# Nanobody substitutions against a PilZ domain-containing protein

The target is a PilZ domain-containing protein.

Target sequence: MFTDDKRNFRRMQINTPAKLTTIEPIAGLNYNAECVDLSATGLSLHLDELLEPNSILLVHIDSTHPSIAPLDATAKVIRASKEDDGTITAGLEIIQFN

Starting nanobody, numbered sequentially along the chain: EVQLVESGGGVVQPGGSLRLSCAASGFAVSNSFLYWYRQAAGIERELIASIITPNYIKYVDSVKGRFTISRDNSENTMYLQMNSLRAEDTGLYYCAAIPRRPGAPFYDGYFLYWGQGTLVTVSS

The predicted pose of the binder on its target:
């Protein structure tokens, strides 16, 4: 949800399945992930793979969640890490909505 | 049916130029992720150039400034302009694409499609 102040963006906590396709530098690999939160500029994921920073992905989220429209976006991996509890996370910057 | 067909390979002297073409059918290049790869003898296929969005074009360092990837939406074709060719550029060149369009109601991913390759030989 955005405010009238263009300098402030909100993230929604959504916890919904997401499908990822690698685009660059490795193209055509598909993964399942959980999108934890989403905003106009970025999203956070939980998944079973440690993503390479600066990789480009296609992110697809179906419209099964009442708080989110269907998403098909091109995004860049900004950070990726394995947490102390074994959870693998990634933060992505949205380059383009499709 | 998705198809990619490369052309324009051949034998060229060092310092020379070639333009490779990749004609696409079954999808629109304007809506797709587009790639050129090359494979030299004895090594793995290498991504050398990509168009991700109209304003997001990348090259591997070894070809920057010498190679230019482009597309012509009206001809549904992508190109690789190769200038200042060197012996190390010898190899089989493939175009590739991930068509971007929705599948059946349950989507399970996007897939990378490949051309058959065109041979470029840079020899003195």
């Amino acid at each position: 949800m955005f405010t009238d102040d263009k300098r402030n963006f909100r993230r929604m906590q959504i916890n919904t399945p997401a499908k990822l396709t690698t685009i660059e530098p490795i193209a055509g690999l598909n993964y399942n992930a959980e999108c934890v939160d989403l905003s106009a500029t970025g999203l956070s994921l939980h998944l079973d793979e440690l993503l390479e920073p600066n990789s480009i992905l296609l992110v697809h989220i179906d419209s099964t969640h009442p708080s989110i429209a269907p998403l098909d976006a091109t995004a860049k991996v900004i950070r990726a890490s394995k947490e102390d509890d074994g959870t693998i996370t990634a933060g992505l910057e949205i380059i383009q909505f499709n | 049916e998705v198809q990619l067909v490369e052309s324009g390979g051949g034998v060229v002297q060092p310092g020379g130029s070639l333009r490779l073409s990749c004609a696409a059918s079954g999808f629109a290049v304007s809506n797709s992720f587009l790639y050129w790869y090359r494979q030299a003898a004895g090594i793995e296929r290498e991504l050398i150039a990509s168009i991700i969005t109209p304003n997001y074009i990348k090259y591997v360092d070894s070809v920057k400034g010498r190679f230019t990837i482009s597309r012509d939406n009206s001809e549904n074709t992508m190109y690789l302009q190769m200038n200042s060719l060197r012996a190390e550029d010898t190899g089989l060149y493939y175009c590739a694409a991930i068509p971007r369009r929705p599948g059946a109601p349950f989507y399970d991913g996007y897939f990378l499609y490949w051309g058959q390759g065109t041979l470029v030989t840079v020899s003195s």

All structures and outcomes here are computed predictions, and none has been measured in an experiment.

## CDR3 and the neighbouring CDR1 tyrosine

Step 1. Is the binder's Y110→S/L112→W variant going to bind the target worse?

Prediction: Yes, far worse. In the starting binder, Y110 lies against target T21 and L58 and hydrogen-bonds to D72, while L112 touches target A27. Serine probably cannot match the tyrosine's reach, and tryptophan may be too bulky, but the variant cannot be placed reliably on the target. The starting design remains the parent sequence, on which each step builds until a variant improves on it.

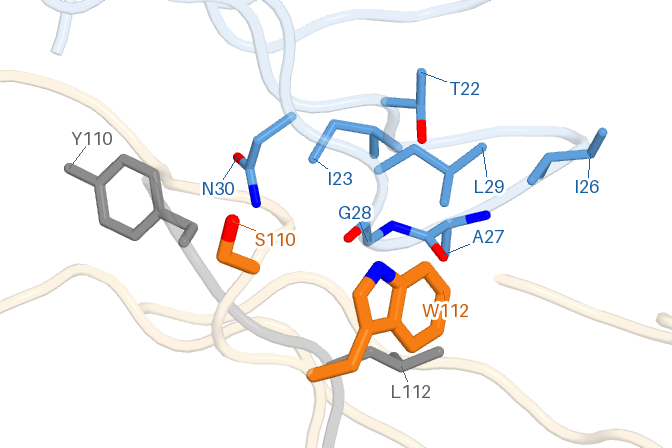
Y110→S/L112→W laid onto the parent's pose near target I23, A27 and N30, with old side chains gray, new ones orange and target residues blue. Only one of the repeated predictions is pictured each time, with dashes for its possible hydrogen bonds; the text goes by what most predictions agree on, which may be fewer bonds.

Step 2. Does R100→Y/Y110→Q/L112→Y weaken or strengthen binding to the target?

Prediction: It weakens binding greatly. Binder R100 normally touches and hydrogen-bonds to target N98, and here it is replaced along with the residues facing target T21, L58 and A27. No dependable complex emerges. Reshaping so much of CDR3 may spoil its fit, though no single substitution can be blamed.

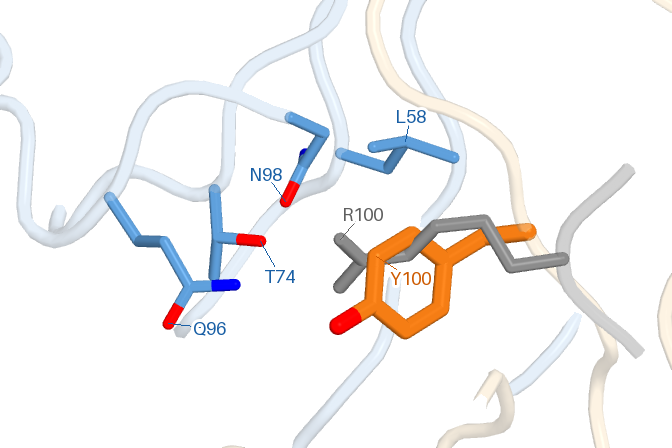
R100→Y laid onto the parent's pose near target Q96 and N98.

Step 3. Does Y35→V/I98→L/F111→Y damage the interface?

Prediction: Yes, binding likely suffers badly. Binder Y35, in CDR1, hydrogen-bonds to the backbone of target I23 and rests against I23 and A27. Binder I98 also meets A27, while F111 only grazes target N30. Valine has no hydroxyl to keep that hydrogen bond, a plausible cost, although the variant's own contacts are uncertain.

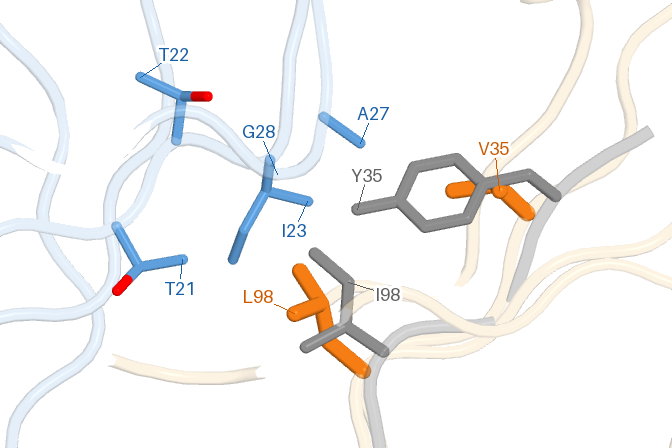
Y35→V/I98→L beside target T21, I23 and A27.

Step 4. Does I98→F/D108→E leave binding intact?

Prediction: Yes, essentially untouched. Binder F98 keeps target A27 and also reaches T21 and I23, whereas E108 gives up the aspartate's faint touch on target N30. Losses elsewhere may offset the ring's wider coverage, among them the backbone hydrogen bond from binder Y110 to target N30. Neither substitution is carried forward.

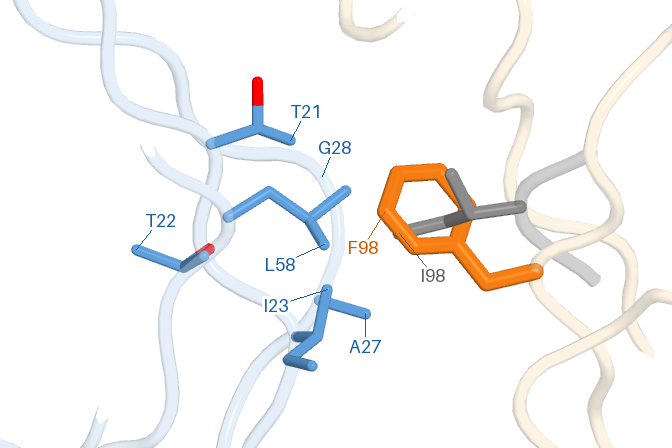
I98→F beside target T21, I23 and A27.

Step 5. True or false: I98→Y/R100→L/F111→H makes the nanobody a weaker binder.

Prediction: True, it becomes much weaker. Leucine cannot reproduce the side-chain hydrogen bonding available to binder R100 at target N98, and tyrosine at position 98 brings a polar hydroxyl toward the surface around target A27. Binder F111 has little contact to lose. Without a credible bound structure, the cause stays open.

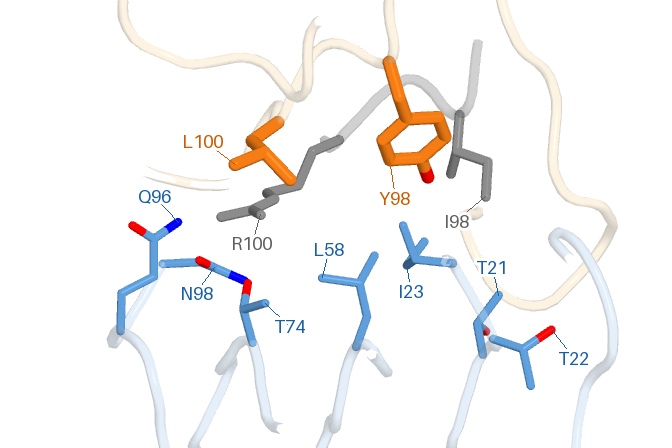
I98→Y/R100→L with target T21, I23, L58 and N98.

Step 6. What is the expected affinity change for the I98→F/Y107→I variant?

Prediction: An increase. Binder Y107 only brushes target K19, but I107 settles against K19, L20, L58 and H60. Binder F98 extends from target A27 to T21 and G28, and F33 gains target L58, although some packing elsewhere disappears. A compact, branched hydrophobe seems to suit these target strands. Since F98 brings no net gain in step 4, I107 is the likelier contributor, but it is not tested alone. This variant becomes the parent sequence.

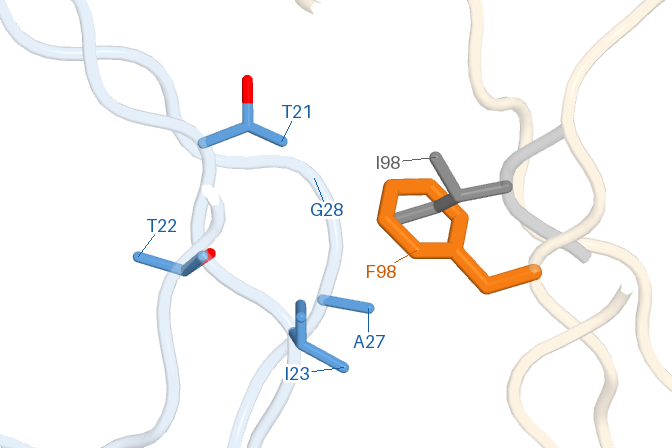
I98→F beside target T21, A27 and G28.

## The middle of CDR3 and its partner loops

Step 7. Is the Y56→L/I107→Y/Y110→N variant going to bind the target worse?

Prediction: Yes, much worse. In the new parent sequence, CDR2 residue Y56 lies on target I56 and I95, and Y110 on target L58. Both rings go, as does the isoleucine nestled by target K19 and H60. Lost hydrophobic packing is a reasonable explanation, but the variant has no trustworthy placement to confirm it.

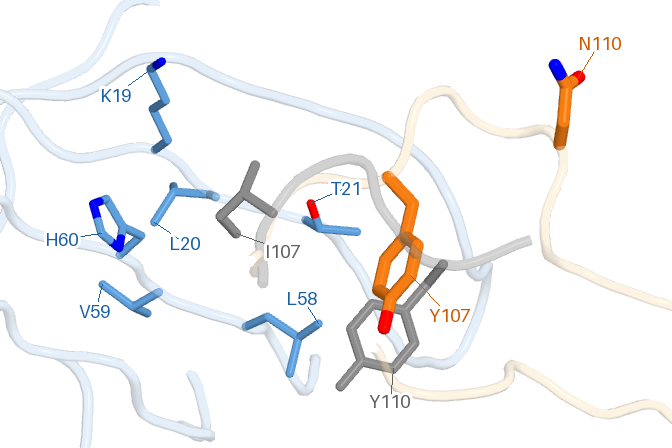
I107→Y/Y110→N laid onto the parent's pose near target K19, L58 and H60.

Step 8. Does T53→H/F106→N weaken or strengthen binding?

Prediction: It weakens binding sharply. Binder F106 now spreads over target L58, V59, D72 and N98, while T53 in CDR2 touches target Q96. Small, polar asparagine is probably a poor stand-in for the phenyl ring, and histidine may crowd Q96. Where the altered residues would sit is unresolved.

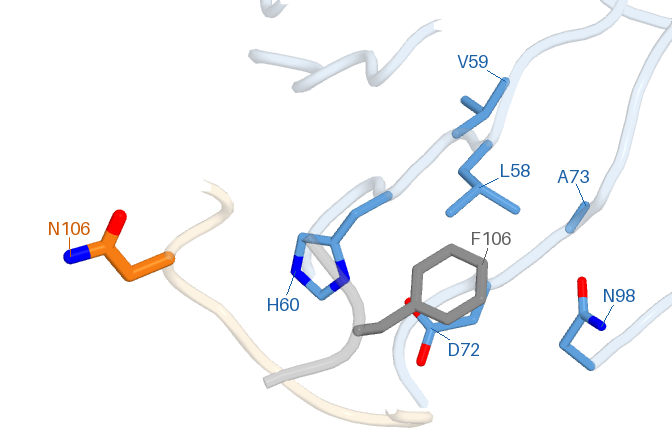
F106→N laid onto the parent's pose near target L58, V59, D72 and N98.

Step 9. Would T53→S/F106→P/I107→Y damage the interface?

Prediction: Yes, binding likely suffers. Binder S53 scarcely reaches target Q96, P106 keeps none of the phenylalanine's steady contacts, and Y107 retains only target H60 from the isoleucine's patch. Packing thins at every altered site, and proline may also restrict the shape of the loop.

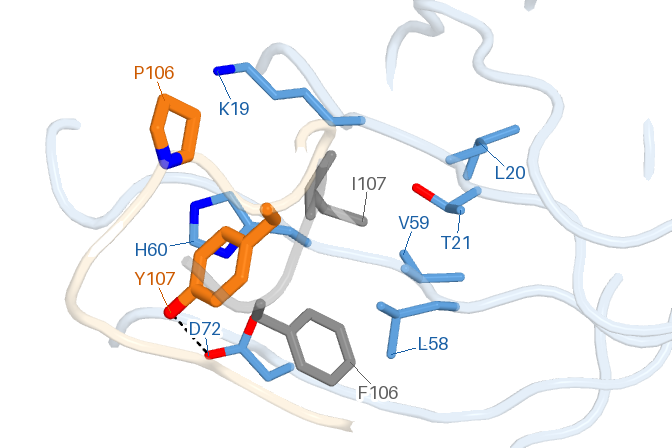
F106→P/I107→Y with target K19, L58, H60 and D72.

Step 10. Does Y35→S/F98→L/F106→H leave binding intact?

Prediction: No, it impairs binding severely. Serine is probably too short to inherit binder Y35's hydrogen bond to the target I23 backbone. Leucine offers less surface to target T21, A27 and G28, and histidine is a more polar partner for target L58 and V59. Any of these could matter, as no convincing complex forms in the model.

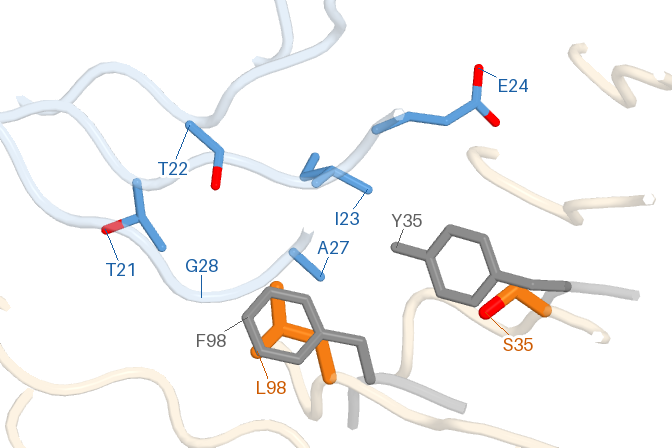
Y35→S/F98→L beside target T21, I23, A27 and G28.

## Around target E24 and K19

Step 11. True or false: K58→R/P99→A/D108→E makes the nanobody a weaker binder.

Prediction: False, it becomes a stronger binder. In CDR2, R58 keeps the lysine's salt bridge to target E24 and its hydrogen bond to the N54 backbone, then adds further hydrogen bonding to N54 and packing against target I56. Arginine's broad guanidinium group is well suited to sharing partners. In CDR3, D108 only skims target T21 and N30, whereas the longer E108 forms a salt bridge with target K19, a pairing absent in step 4. Binder position 99 makes no lasting contact before or after. The credit cannot be divided, and all three substitutions enter the parent sequence.

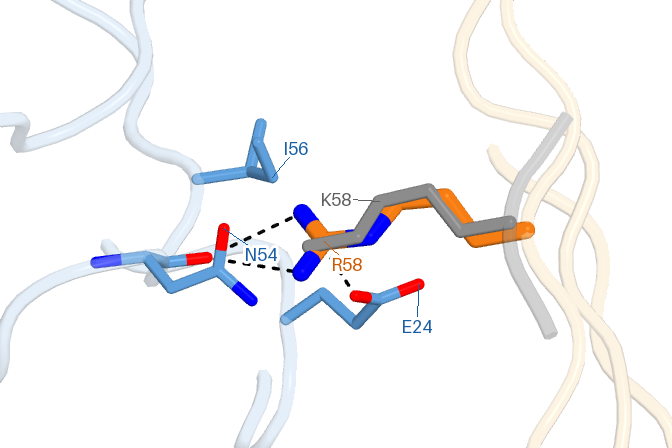
K58→R beside target E24, N54 and I56.

Step 12. What affinity change is expected for S50→D/I107→T?

Prediction: A large decrease. Binder S50, in CDR2, hydrogen-bonds to target E24, and aspartate instead puts a negative charge next to that glutamate. Binder T107 loses the isoleucine's packing on target K19, T21, L58 and H60, along with its backbone hydrogen bond to T21. Charge repulsion and lost packing probably both contribute.

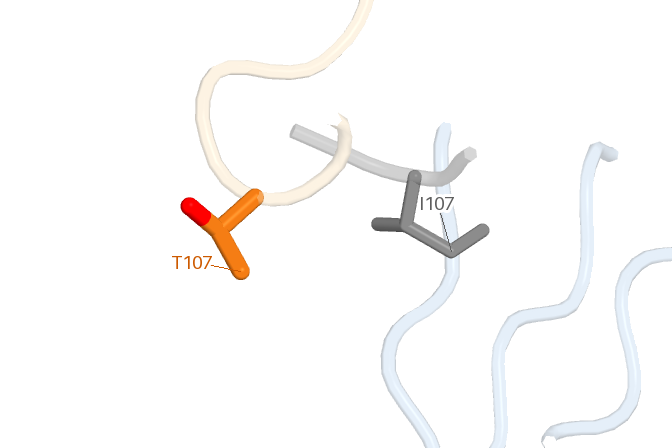
I107→T with the parent binder laid onto the new pose, where no target residue is near enough to be drawn.

Step 13. Is the I52→L/F98→Y variant going to bind the target worse?

Prediction: Yes, worse. In CDR2, L52 keeps target E24 and adds I23 and I56. Binder Y98 retains the phenylalanine's contacts, reaches target I23 and hydrogen-bonds to T21. These local gains do not explain the result. The cost may lie with binder R58, which loses its hold on target I56 and the N54 backbone.

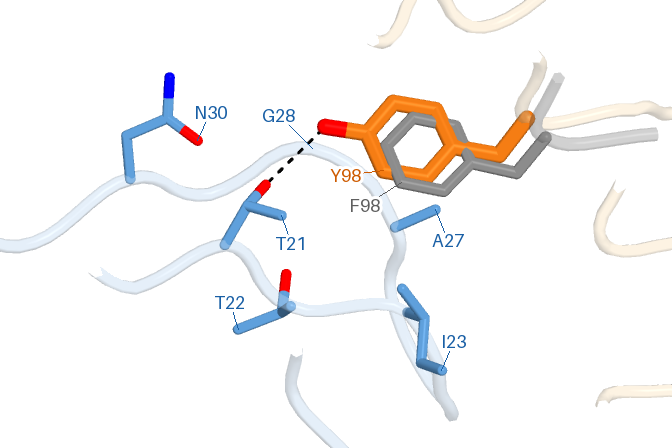
F98→Y beside target T21, I23, A27 and G28.

## Hydrophobic side chains over the target's strands

Step 14. Does F106→P/I107→Y weaken or strengthen binding?

Prediction: It weakens binding. Binder P106 loses the phenylalanine's contacts with target L58, D72 and N98, and Y107 again holds only target H60. This echoes step 9 with binder T53 left in place, so the CDR3 pair is enough to cause a predicted loss, probably through poorer coverage around target L58.

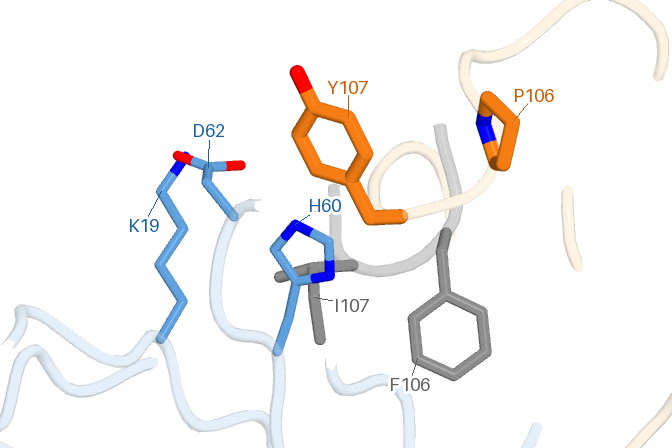
F106→P/I107→Y near target K19, H60 and D62, with the parent binder laid onto the new pose.

Step 15. Does Y56→W/F106→W damage the interface?

Prediction: Yes, binding likely suffers greatly. Binder W56 keeps target I95 and adds I56 and K76. Binder W106 trades target L58 for H60 and gains a hydrogen bond to D72. Meanwhile, binder R58 again lets go of target I56 and the N54 backbone. The larger rings may disturb the surrounding fit, though the contacts alone do not account for so large a drop.

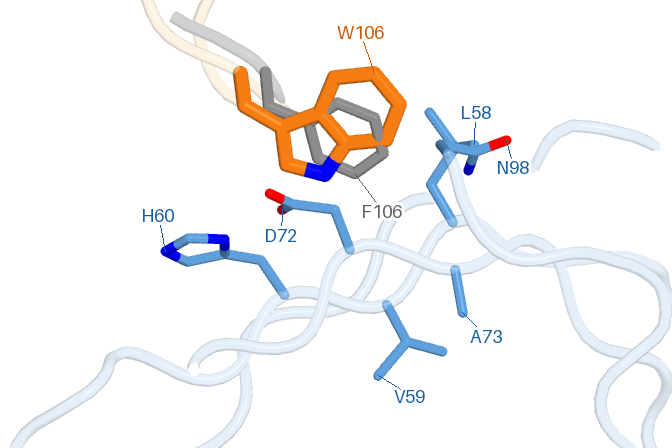
F106→W beside target L58, H60, D72 and N98.

Step 16. Does F33→L/I52→N leave binding intact?

Prediction: No, it impairs binding heavily. Binder F33, in CDR1, spans the hydrophobic target residues I23 and L58, and I52 leans on target E24. Leucine shortens that span and asparagine makes position 52 polar, which plausibly erodes the nonpolar surface. The model gives no reliable arrangement for the variant.

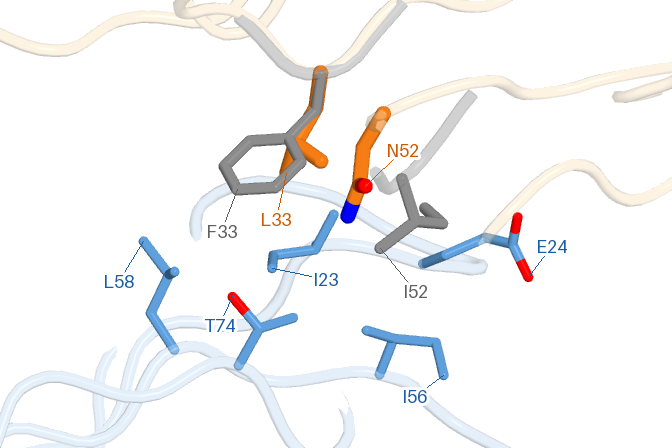
F33→L/I52→N laid onto the parent's pose near target I23, E24 and L58.

Step 17. True or false: Y56→S/F106→S makes the nanobody a weaker binder.

Prediction: True, it becomes far weaker. Neither serine stays in contact, so position 56 loses target I95 and position 106 loses target L58, D72 and N98. Binder R58 also slips from target I56 and the N54 backbone. Serine appears too small to fill the space these rings occupy.

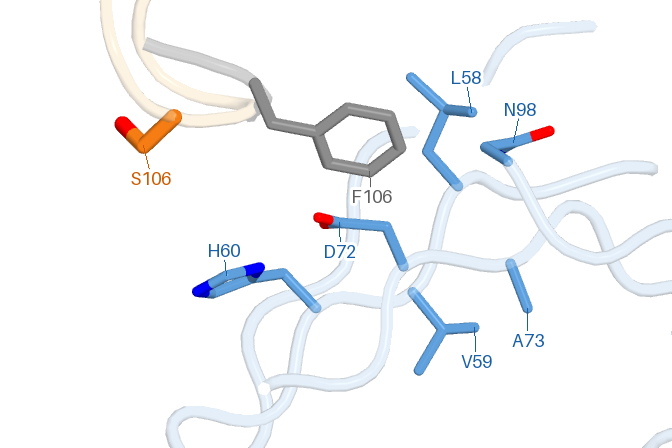
F106→S with target L58, D72 and N98.

## The whole interface

The best design carries K58→R/I98→F/P99→A/Y107→I/D108→E, from steps 6 and 11. It is predicted to bind far better than the starting nanobody, with moderate confidence in the modelled interface.

Final sequence: EVQLVESGGGVVQPGGSLRLSCAASGFAVSNSFLYWYRQAAGIERELIASIITPNYIRYVDSVKGRFTISRDNSENTMYLQMNSLRAEDTGLYYCAAFARRPGAPFIEGYFLYWGQGTLVTVSS

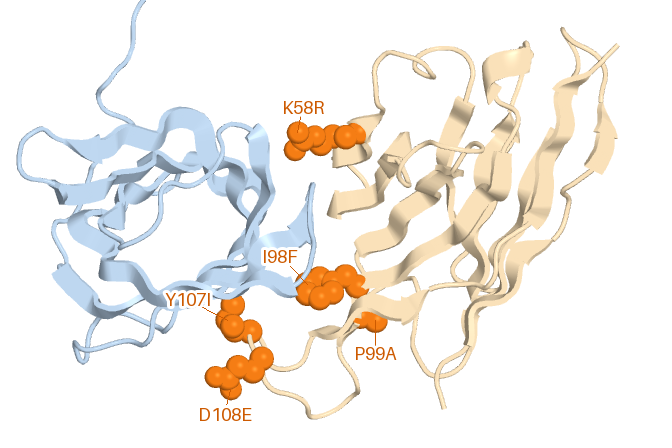
The final complex, with the target pale blue, the binder pale orange and side chains that differ from the start as orange spheres.

The predictions favor close hydrophobic coverage of the target strands around T21, I23, L58 and H60. On the binder, that means phenylalanine at 33, 98 and 106, a compact isoleucine at 107 and tyrosine at 110. Binder Y56 covers target I95, and L112 meets target A27.

They also favor well-matched polar partners around that patch. Binder Y35 reaches the target I23 backbone, and small, neutral S50 hydrogen-bonds to target E24. Arginine at binder position 58 engages target E24 and N54, while glutamate at 108 pairs with target K19.

Because the substitutions come in groups, preferences at single positions remain inferences. With that limit, the predictions favor avoiding a negative charge beside target E24, small or polar replacements for the contacting rings, proline at binder 106, tyrosine or threonine at 107, and paired tryptophans at 56 and 106. Extra local contacts appear to be a poor trade when they loosen binder R58 from the target.